The target is a YafO family toxin from a type II toxin-antitoxin system of Shewanella algae. The starting design is a 113-residue nanobody that the model cannot place on the toxin with any confidence. All structures and binding outcomes here are computed predictions, and none comes from an assay.

Target sequence: MAQATVTYEPGLEAHFEQHGFDLKQLTQDLVIYFSSNKQQRPPYLGKDAPFFRPDNVSEHEVHHIHMFVQGITDPQNWSGAYNPNKRTSDSYLVYTYGYFEESSYRVLGFVEKDAHQKCRTNQDGYRLVRDFMYAADKFRKSC

Starting nanobody: DVQLVESGGGLVQPGGSLRLSCAASESPLYIYVMAWYRQGPGEQRELVAVITSGGDTTYADSVKGRFTISRDNAKNMVYLLMSNLRPEDTAVYYCNRASYRPWGQGTQVTVSS

Modelled complex:
């Protein structure tokens, strides 16, 4: 099975570091997560699902993972030991993968707070998710 | 930032046991997802055990049934009890807030006959 590669949209590396993440460790954890077909999930990652809104977002393979962000996420909501997809938060790591090279992953965004509201219907016409869609298209066409 | 100090490592024979300790200053550990990682010579740092703020635990397959993570909130400590140690468990062990900076210095565990 091919090992995943993980890259970041500009500015995100600094953004994760500003919130206290060790970027080297985060990247290694993501490589393992994706390379293991999501079977080896880091403890600060939870539910992993595609976006379903706005209409046509599914064509762009824009996905989000709920994150535990120290100092922001309510620790009482992060206890789904039996099913990591039950761990939910209002902080998202947004990603896509290559059209031809499906083991090539790109982190499109880090929405550290109020992610559900910021990605909602009617918030600037889904501006944030549409930005992710455009970034996903650019990355996916390149690989 | 939360400073973490690992201790309890040492030299032990195969089949032996050790208990590692993780102490923190300035913040209660029970509000965090806490984990033990280990890093062998020339290897990447790998996740070993996790304890959530709610007390749920998970383990890497390589240590299931041999290692136990626990927490003592009154002493503000997180522990890793390692039993039936093997040479491949030799590593520097780190206690951490699930991939957050800062990392401590770690504590060396060496399993050798």
């Amino acid at each position: 099975m091919a090992q995943a590669t993980v890259t970041y949209e500009p500015g995100l590396e600094a953004h994760f570091e500003q919130h206290g993440f060790d970027l080297k460790q985060l990247t290694q954890d993501l490589v393992i997560y994706f390379s293991s077909n999501k079977q080896q999930r880091p403890p600060y990652l939870g539910k992993d699902a595609p976006f379903f809104r706005p209409d046509n977002v599914s064509e762009h393979e824009v996905h989000h993972i709920h994150m535990f962000v120290q100092g922001i996420t309510d620790p009482q909501n992060w206890s789904g030991a039996y099913n990591p997809n039950k761990r939910t938060s209002d902080s998202y790591l947004v990603y896509t993968y290559g059209y031809f090279e499906e083991s090539s992953y790109r982190v499109l965004g880090f929405v550290e707070k109020d992610a559900h509201q910021k990605c909602r219907t009617n918030q600037d016409g889904y501006r944030l998710v549409r930005d992710f869609m455009y970034a996903a298209d650019k990355f996916r066409k390149s690989c | 930032d939360v400073q973490l100090v690992e201790s309890g490592g040492g030299l032990v024979q195969p089949g032996g046991s050790l208990r590692l300790s993780c102490a923190a200053s300035e913040s209660p550990l029970y509000i965090y997802v806490m984990a033990w990682y280990r890093q062998g010579p020339g290897e990447q740092r790998e996740l070993v055990a996790v304890i959530t703020s709610g007390g749920d635990t998970t383990y890497a397959d390589s240590v299931k049934g041999r290692f136990t993570i626990s927490r003592d909130n009154a002493k503000n400590m997180v522990y890793l009890l390692m039993s039936n140690l093997r040479p491949e468990d030799t590593a520097v062990y780190y206690c951490n807030r699930a991939s957050y900076r800062p990392w401590g210095q770690g504590t060396q565990v060496t399993v050798s006959s």

Residues are numbered sequentially along each chain, not by an antibody scheme. All mutations are in the nanobody.

## Design 1: V33I, D56Y, Y100L

Mutating CDR1 (V33I), CDR2 (D56Y) and CDR3 (Y100L) together is predicted to be beneficial. A defined pose appears. Ile33 rests against target Pro43, Trp78, Ser79 and Arg87, with a backbone hydrogen bond to Ser79. Tyr56 meets target Tyr82, and Leu100 lies against target Phe21, Gln25, Leu26 and Tyr44. Nonpolar packing plausibly anchors the pose, though no single mutation can take the credit. All three are carried forward.

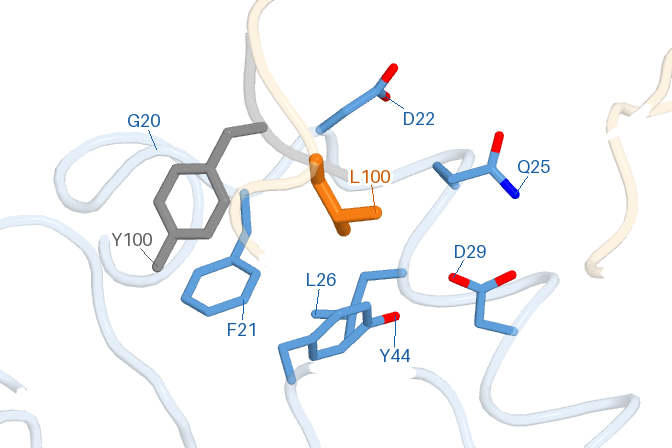
Y100L near target Phe21, Gln25, Leu26 and Tyr44, with the old side chain gray, the new one orange and target residues blue. These views use one predicted model apiece and draw its polar contacts as dashes; the description keeps to bonds found in a majority of the models.

## Design 2: V50D

The CDR2 mutation V50D comes out ahead in the prediction and is kept. Aspartate touches target Pro43, as valine did. Elsewhere in the nanobody, Leu47 replaces Ala35 against that proline, and Trp103 gains a hydrogen bond to target Asp22. An acid may suit the neighborhood of target Arg41, but no salt bridge appears, so this is conjecture.

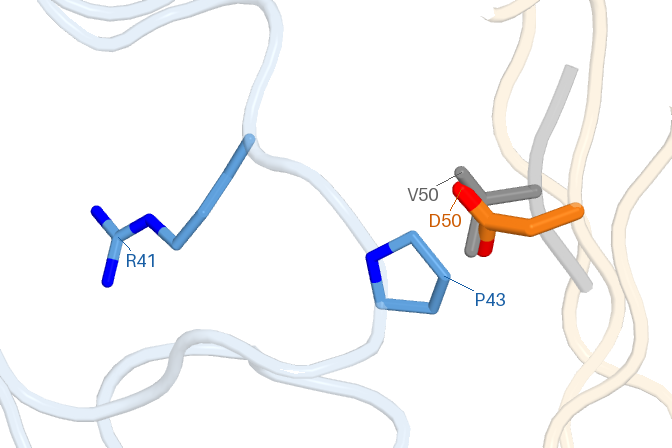
V50D beside target Arg41 and Pro43.

## Design 3: S53T, G54R, L100E

Combining S53T and G54R in CDR2 with L100E in CDR3 is expected to reduce affinity sharply. No reliable pose remains. Ser53 had hydrogen-bonded to target Ser79, with Gly54 just grazing the same residue, so larger side chains may crowd this turn. Glutamate also brings charge to leucine's largely nonpolar site. Any of these could be responsible.

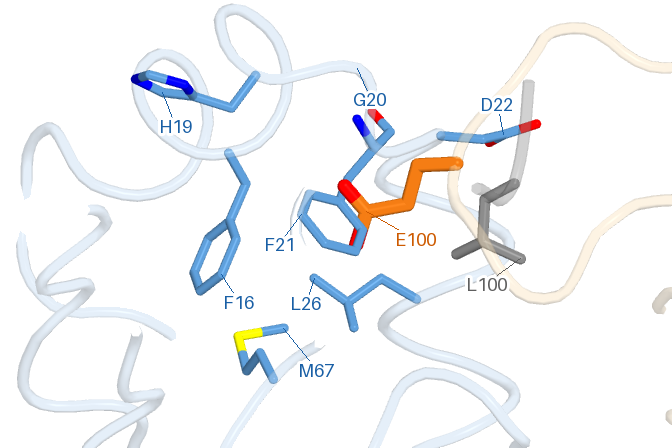
L100E laid onto the earlier design's pose, near target Phe21, Asp22 and Leu26.

## Design 4: I31V, Y32P, S99A

With I31V and Y32P in CDR1 and S99A in CDR3, the design is expected to enhance affinity. Val31 gives up isoleucine's contacts with target Pro75 and Ser79, while Pro32 keeps tyrosine's packing on target Phe68 and Pro75. Ser99 only brushed the toxin, but Ala99 settles against target Gln25 and Tyr44 and forms a backbone-to-backbone hydrogen bond with target Asp22.

Other nanobody residues adjust: Leu100 now meets target Gly20, Phe21 and Gln70, and Ile33 trades target Ser79 and Arg87 for Tyr44 and Phe68. Better seating of the loops may explain the gain, and the three mutations are kept as a set.

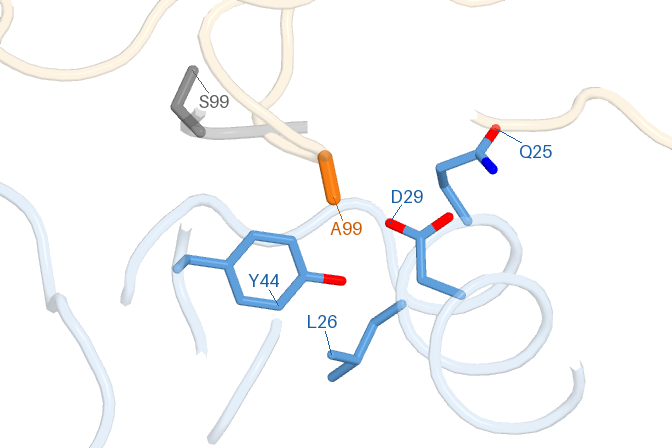
S99A near target Gln25, Leu26, Asp29 and Tyr44, with the old binder laid onto the new pose.

## Design 5: P32S, A98L, L100Q

P32S in CDR1, joined by A98L and L100Q in CDR3, falls far behind in the prediction. The model no longer finds a dependable pose. Serine and glutamine put polar groups where proline and leucine packed on target Phe68 and Phe21, respectively. Leucine may also be too large for alanine's place against target Tyr44. These effects cannot be separated.

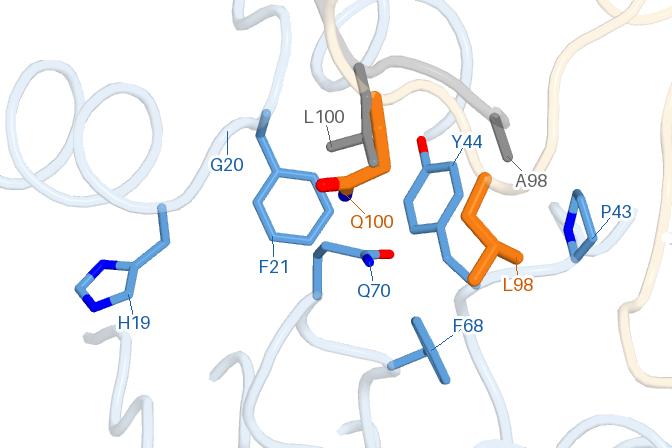
L100Q and A98L near target Phe21, Tyr44, Phe68 and Gln70.

## Design 6: Y30L, Y56H, A98K

The mutations Y30L, Y56H and A98K, one per CDR, are predicted to be strongly deleterious. Again the placement becomes uncertain. Tyr30 had no lasting contact to lose, whereas Tyr56 covered target Gly80, Ala81 and Tyr82, which histidine may do less well. Lys98 is another large residue beside target Tyr44, so crowding is a possible cause.

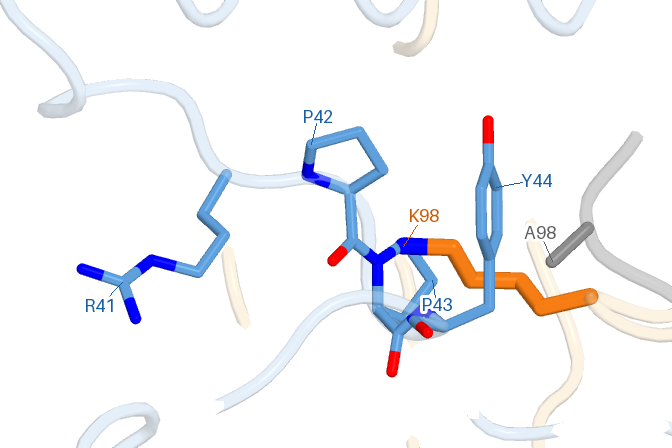
A98K laid onto the earlier design's pose, near target Pro43 and Tyr44.

## Design 7: Y30H, S53E, L100K

Introducing Y30H, S53E and L100K across the three CDRs is predicted to be roughly neutral, and the best design so far stands. His30 grazes target Gln70, and Glu53 loses serine's hydrogen bond to target Ser79. Lys100 still packs on target Gly20 and Phe21, perhaps using its hydrocarbon stem much as leucine does. Gains and losses could be cancelling out.

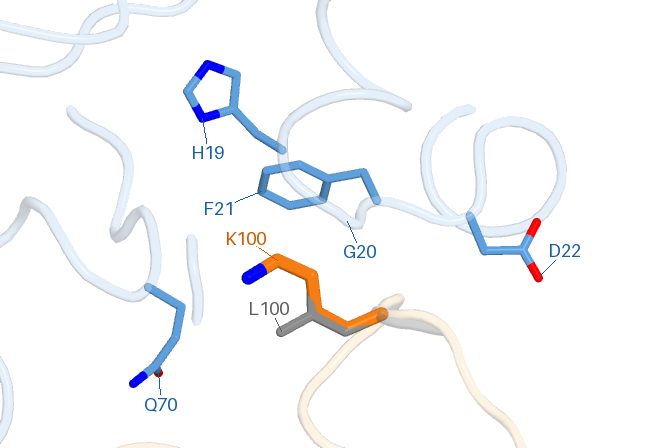
L100K near target Gly20, Phe21 and Gln70.

## Design 8: Y56D

Restoring the original CDR2 aspartate with Y56D is expected to reduce affinity. Packing across target Gly80, Ala81 and Tyr82 gives way to a hydrogen bond with the backbone of Ala81. Nanobody Arg101 also swaps its salt bridge to target Asp22 for a hydrogen bond to the backbone of target Glu17. This single change supports keeping tyrosine, probably for its broad ring.

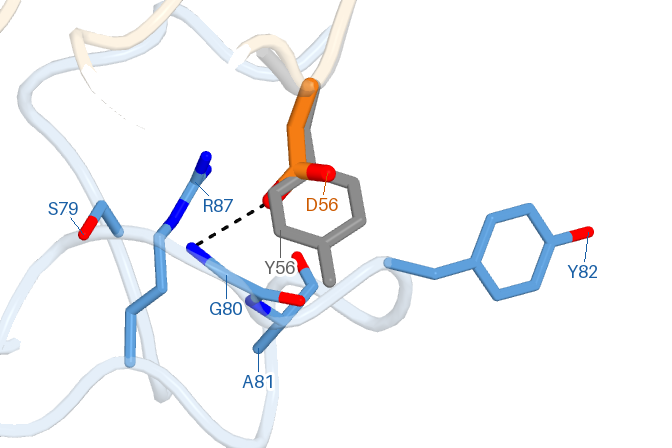
Y56D beside target Gly80, Ala81 and Tyr82.

## Design 9: D50I

On its own, D50I in CDR2 is predicted to be highly deleterious. The design loses its defined pose, although isoleucine might seem a natural partner for target Pro43. Since aspartate also outperformed valine, this site appears to prefer a small acid to a branched hydrophobic residue. The contacts do not show why.

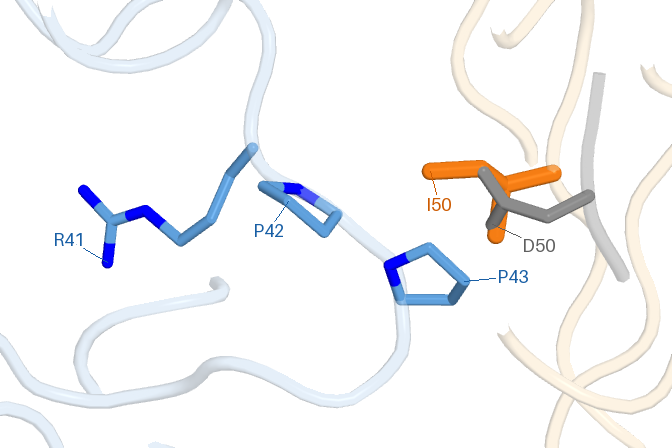
D50I beside target Arg41, Pro42 and Pro43.

## Design 10: P32F

The CDR1 mutation P32F comes out behind in the prediction. Phenylalanine leaves proline's partners, target Phe68 and Pro75, for target Gln70. Contacts also disappear from nanobody Ile33 to target Tyr44, Thr52 to target Ser79, and Asp61 to target Gln40. Compact, rigid proline probably seats the loop better.

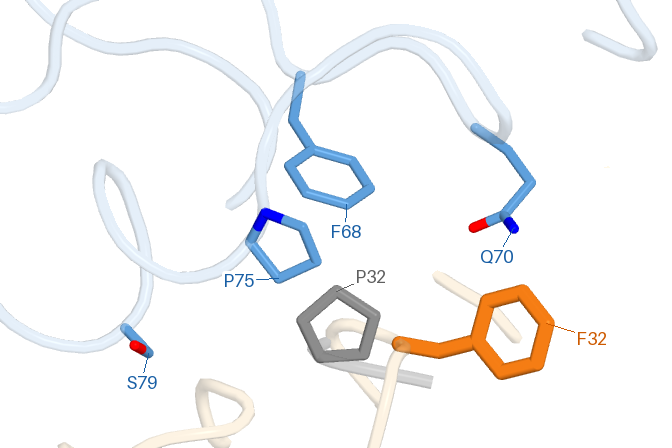
P32F near target Phe68, Gln70 and Pro75.

## Design 11: L100I

L100I in CDR3 leaves predicted affinity about the same, so leucine stays. Isoleucine keeps the packing on target Gly20 and Phe21 but drops Gln70. That contact seems dispensable, and either aliphatic shape fits.

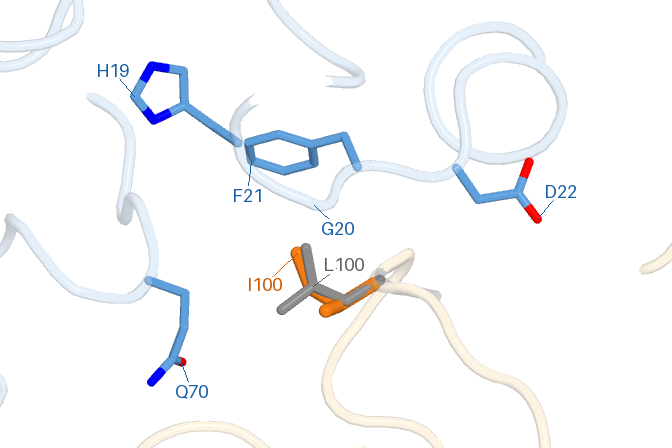
L100I near target Gly20, Phe21 and Gln70.

## Design 12: I33N, D50V, L100F

A design carrying I33N, D50V and L100F, one per CDR, lands far behind in the prediction. Asn33 retains target Pro43 but loses the aromatic group of Tyr44, Phe68 and Trp78, and nanobody Pro32 comes away from target Phe68 and Pro75. Val50 still touches target Pro43 but undoes an earlier gain. Phe100 leaves target Gly20 and reaches Phe68. Weakened CDR1 packing is a likely contributor, though it is not isolated.

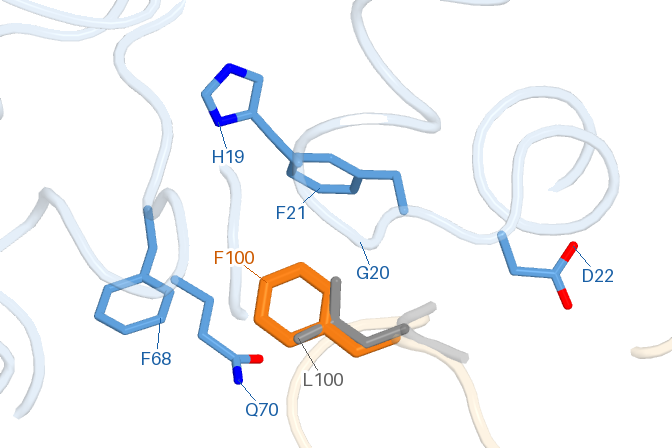
L100F near target Gly20, Phe21, Phe68 and Gln70.

## Design 13: D50F, Y56F, R97A

Together, D50F and Y56F in CDR2 and R97A in CDR3 are expected to lower affinity greatly. Phe50 stays on target Pro43, Phe56 keeps only Tyr82 of tyrosine's target partners, and Ala97 loses a marginal contact with target Gln70. Nanobody Arg101 loses its salt bridge to target Asp22, and Asp61 its hydrogen bond to target Gln40. The result fits a preference for aspartate at 50, but the other mutations may contribute.

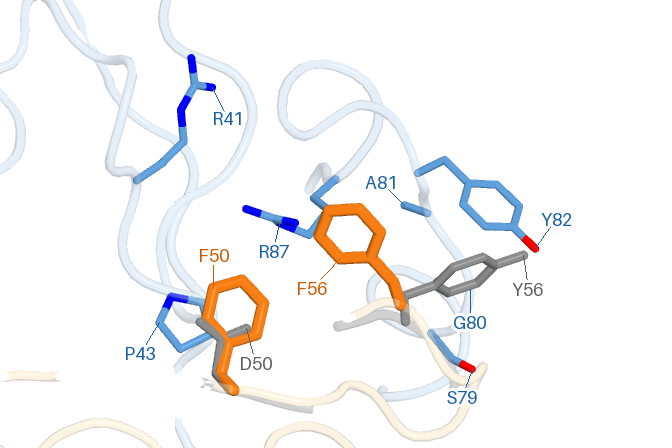
Y56F and D50F near target Pro43, Gly80, Ala81 and Tyr82.

## Design 14: I33P

For I33P in CDR1, the predicted effect is severely deleterious. Proline still reaches target Pro43, Phe68 and Trp78 but misses Tyr44. Nanobody Val31 replaces Pro32 against target Pro75, while Thr52 and Ser53 each lose a contact with target Ser79. A second consecutive proline may distort the loop and fill the aromatic site less fully.

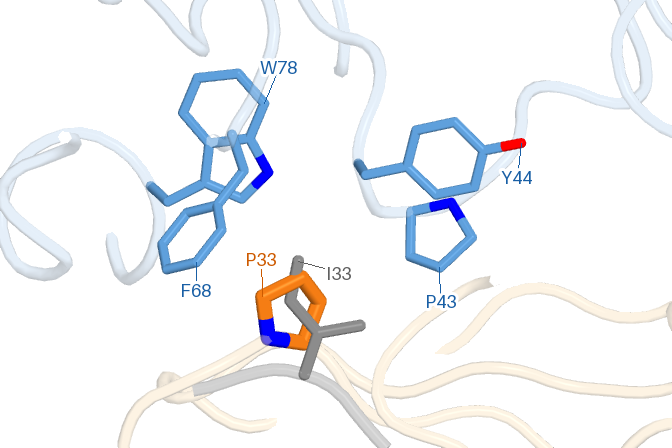
I33P among target Pro43, Tyr44, Phe68 and Trp78.

## Design 15: A98G

The CDR3 mutation A98G is predicted to be beneficial and is carried forward. Alanine packed on target Tyr44, whereas glycine only skims it and Phe21, so added contact does not explain the gain. Removing the methyl group may relieve crowding or free the backbone. Crowding would also fit the poor predictions for designs with leucine or lysine here.

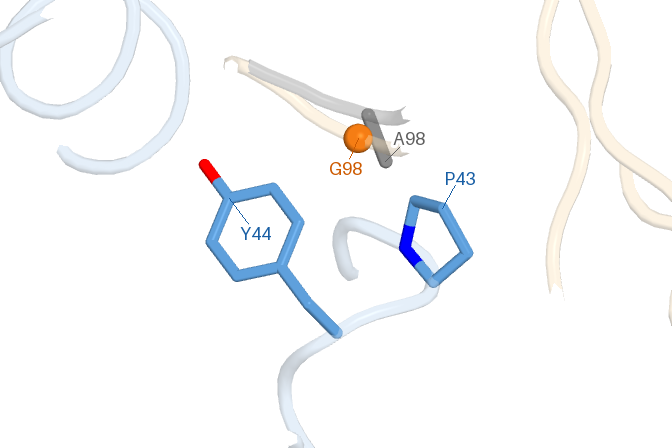
A98G beside target Pro43 and Tyr44.

## Design 16: L100F

Made alone in CDR3, L100F comes out behind the best design so far in the prediction. The ring keeps target Phe21, loses Gly20 and adds Phe68 and Gln70, while nanobody Arg97 gains a hydrogen bond to target Gln70. These extra contacts bring no benefit, perhaps because an aliphatic chain fits better against the target's Gly20 and Phe21.

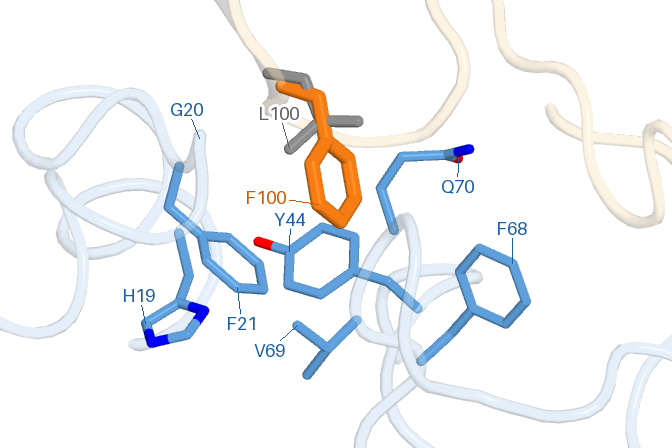
L100F near target Gly20, Phe21, Phe68 and Gln70.

## The final design

Design 15 is the best overall. It carries I31V, Y32P, V33I, V50D, D56Y, A98G, S99A and Y100L, comes out far ahead of the start in the prediction, and has a confidently modelled interface.

Final nanobody: DVQLVESGGGLVQPGGSLRLSCAASESPLYVPIMAWYRQGPGEQRELVADITSGGYTTYADSVKGRFTISRDNAKNMVYLLMSNLRPEDTAVYYCNRGALRPWGQGTQVTVSS

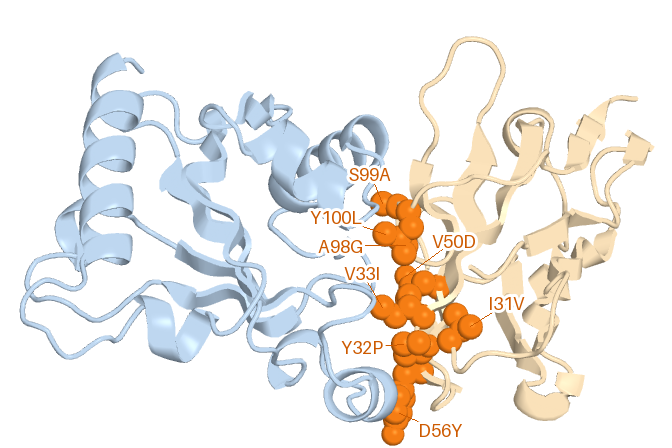
The final complex, with the target pale blue, the binder pale orange and side chains that differ from the start as orange spheres.

## What this target wants

In CDR1, the predictions favor proline at 32 against target Phe68 and Pro75, and isoleucine at 33 among target Pro43, Tyr44, Phe68 and Trp78. In CDR2, they favor aspartate at 50 beside target Pro43 and tyrosine at 56 over target Gly80 to Tyr82. Between them, nanobody Thr52 and Ser53 hydrogen-bond to target Ser79.

In CDR3, they favor glycine at 98 and leucine or isoleucine at 100, against target Gly20 and Phe21. Alanine at 99 fits against target Gln25 and Tyr44, though it was never tested alone. Target Asp22 is a polar hub, engaging nanobody Arg45 and Arg101 through salt bridges, and Trp103 and the Ala99 backbone through hydrogen bonds. The framework adds Tyr37 on target Gln25 and Asp29, Leu47 on target Pro42 and Pro43, and Asp61 on target Gln40. None of these framework residues was varied.

The predictions argue against phenylalanine at 32 or 100, proline at 33, hydrophobic residues at 50 and aspartate at 56. Large residues at 98, asparagine at 33, and glutamate or glutamine at 100 are also suspect, but only on evidence from combined mutations.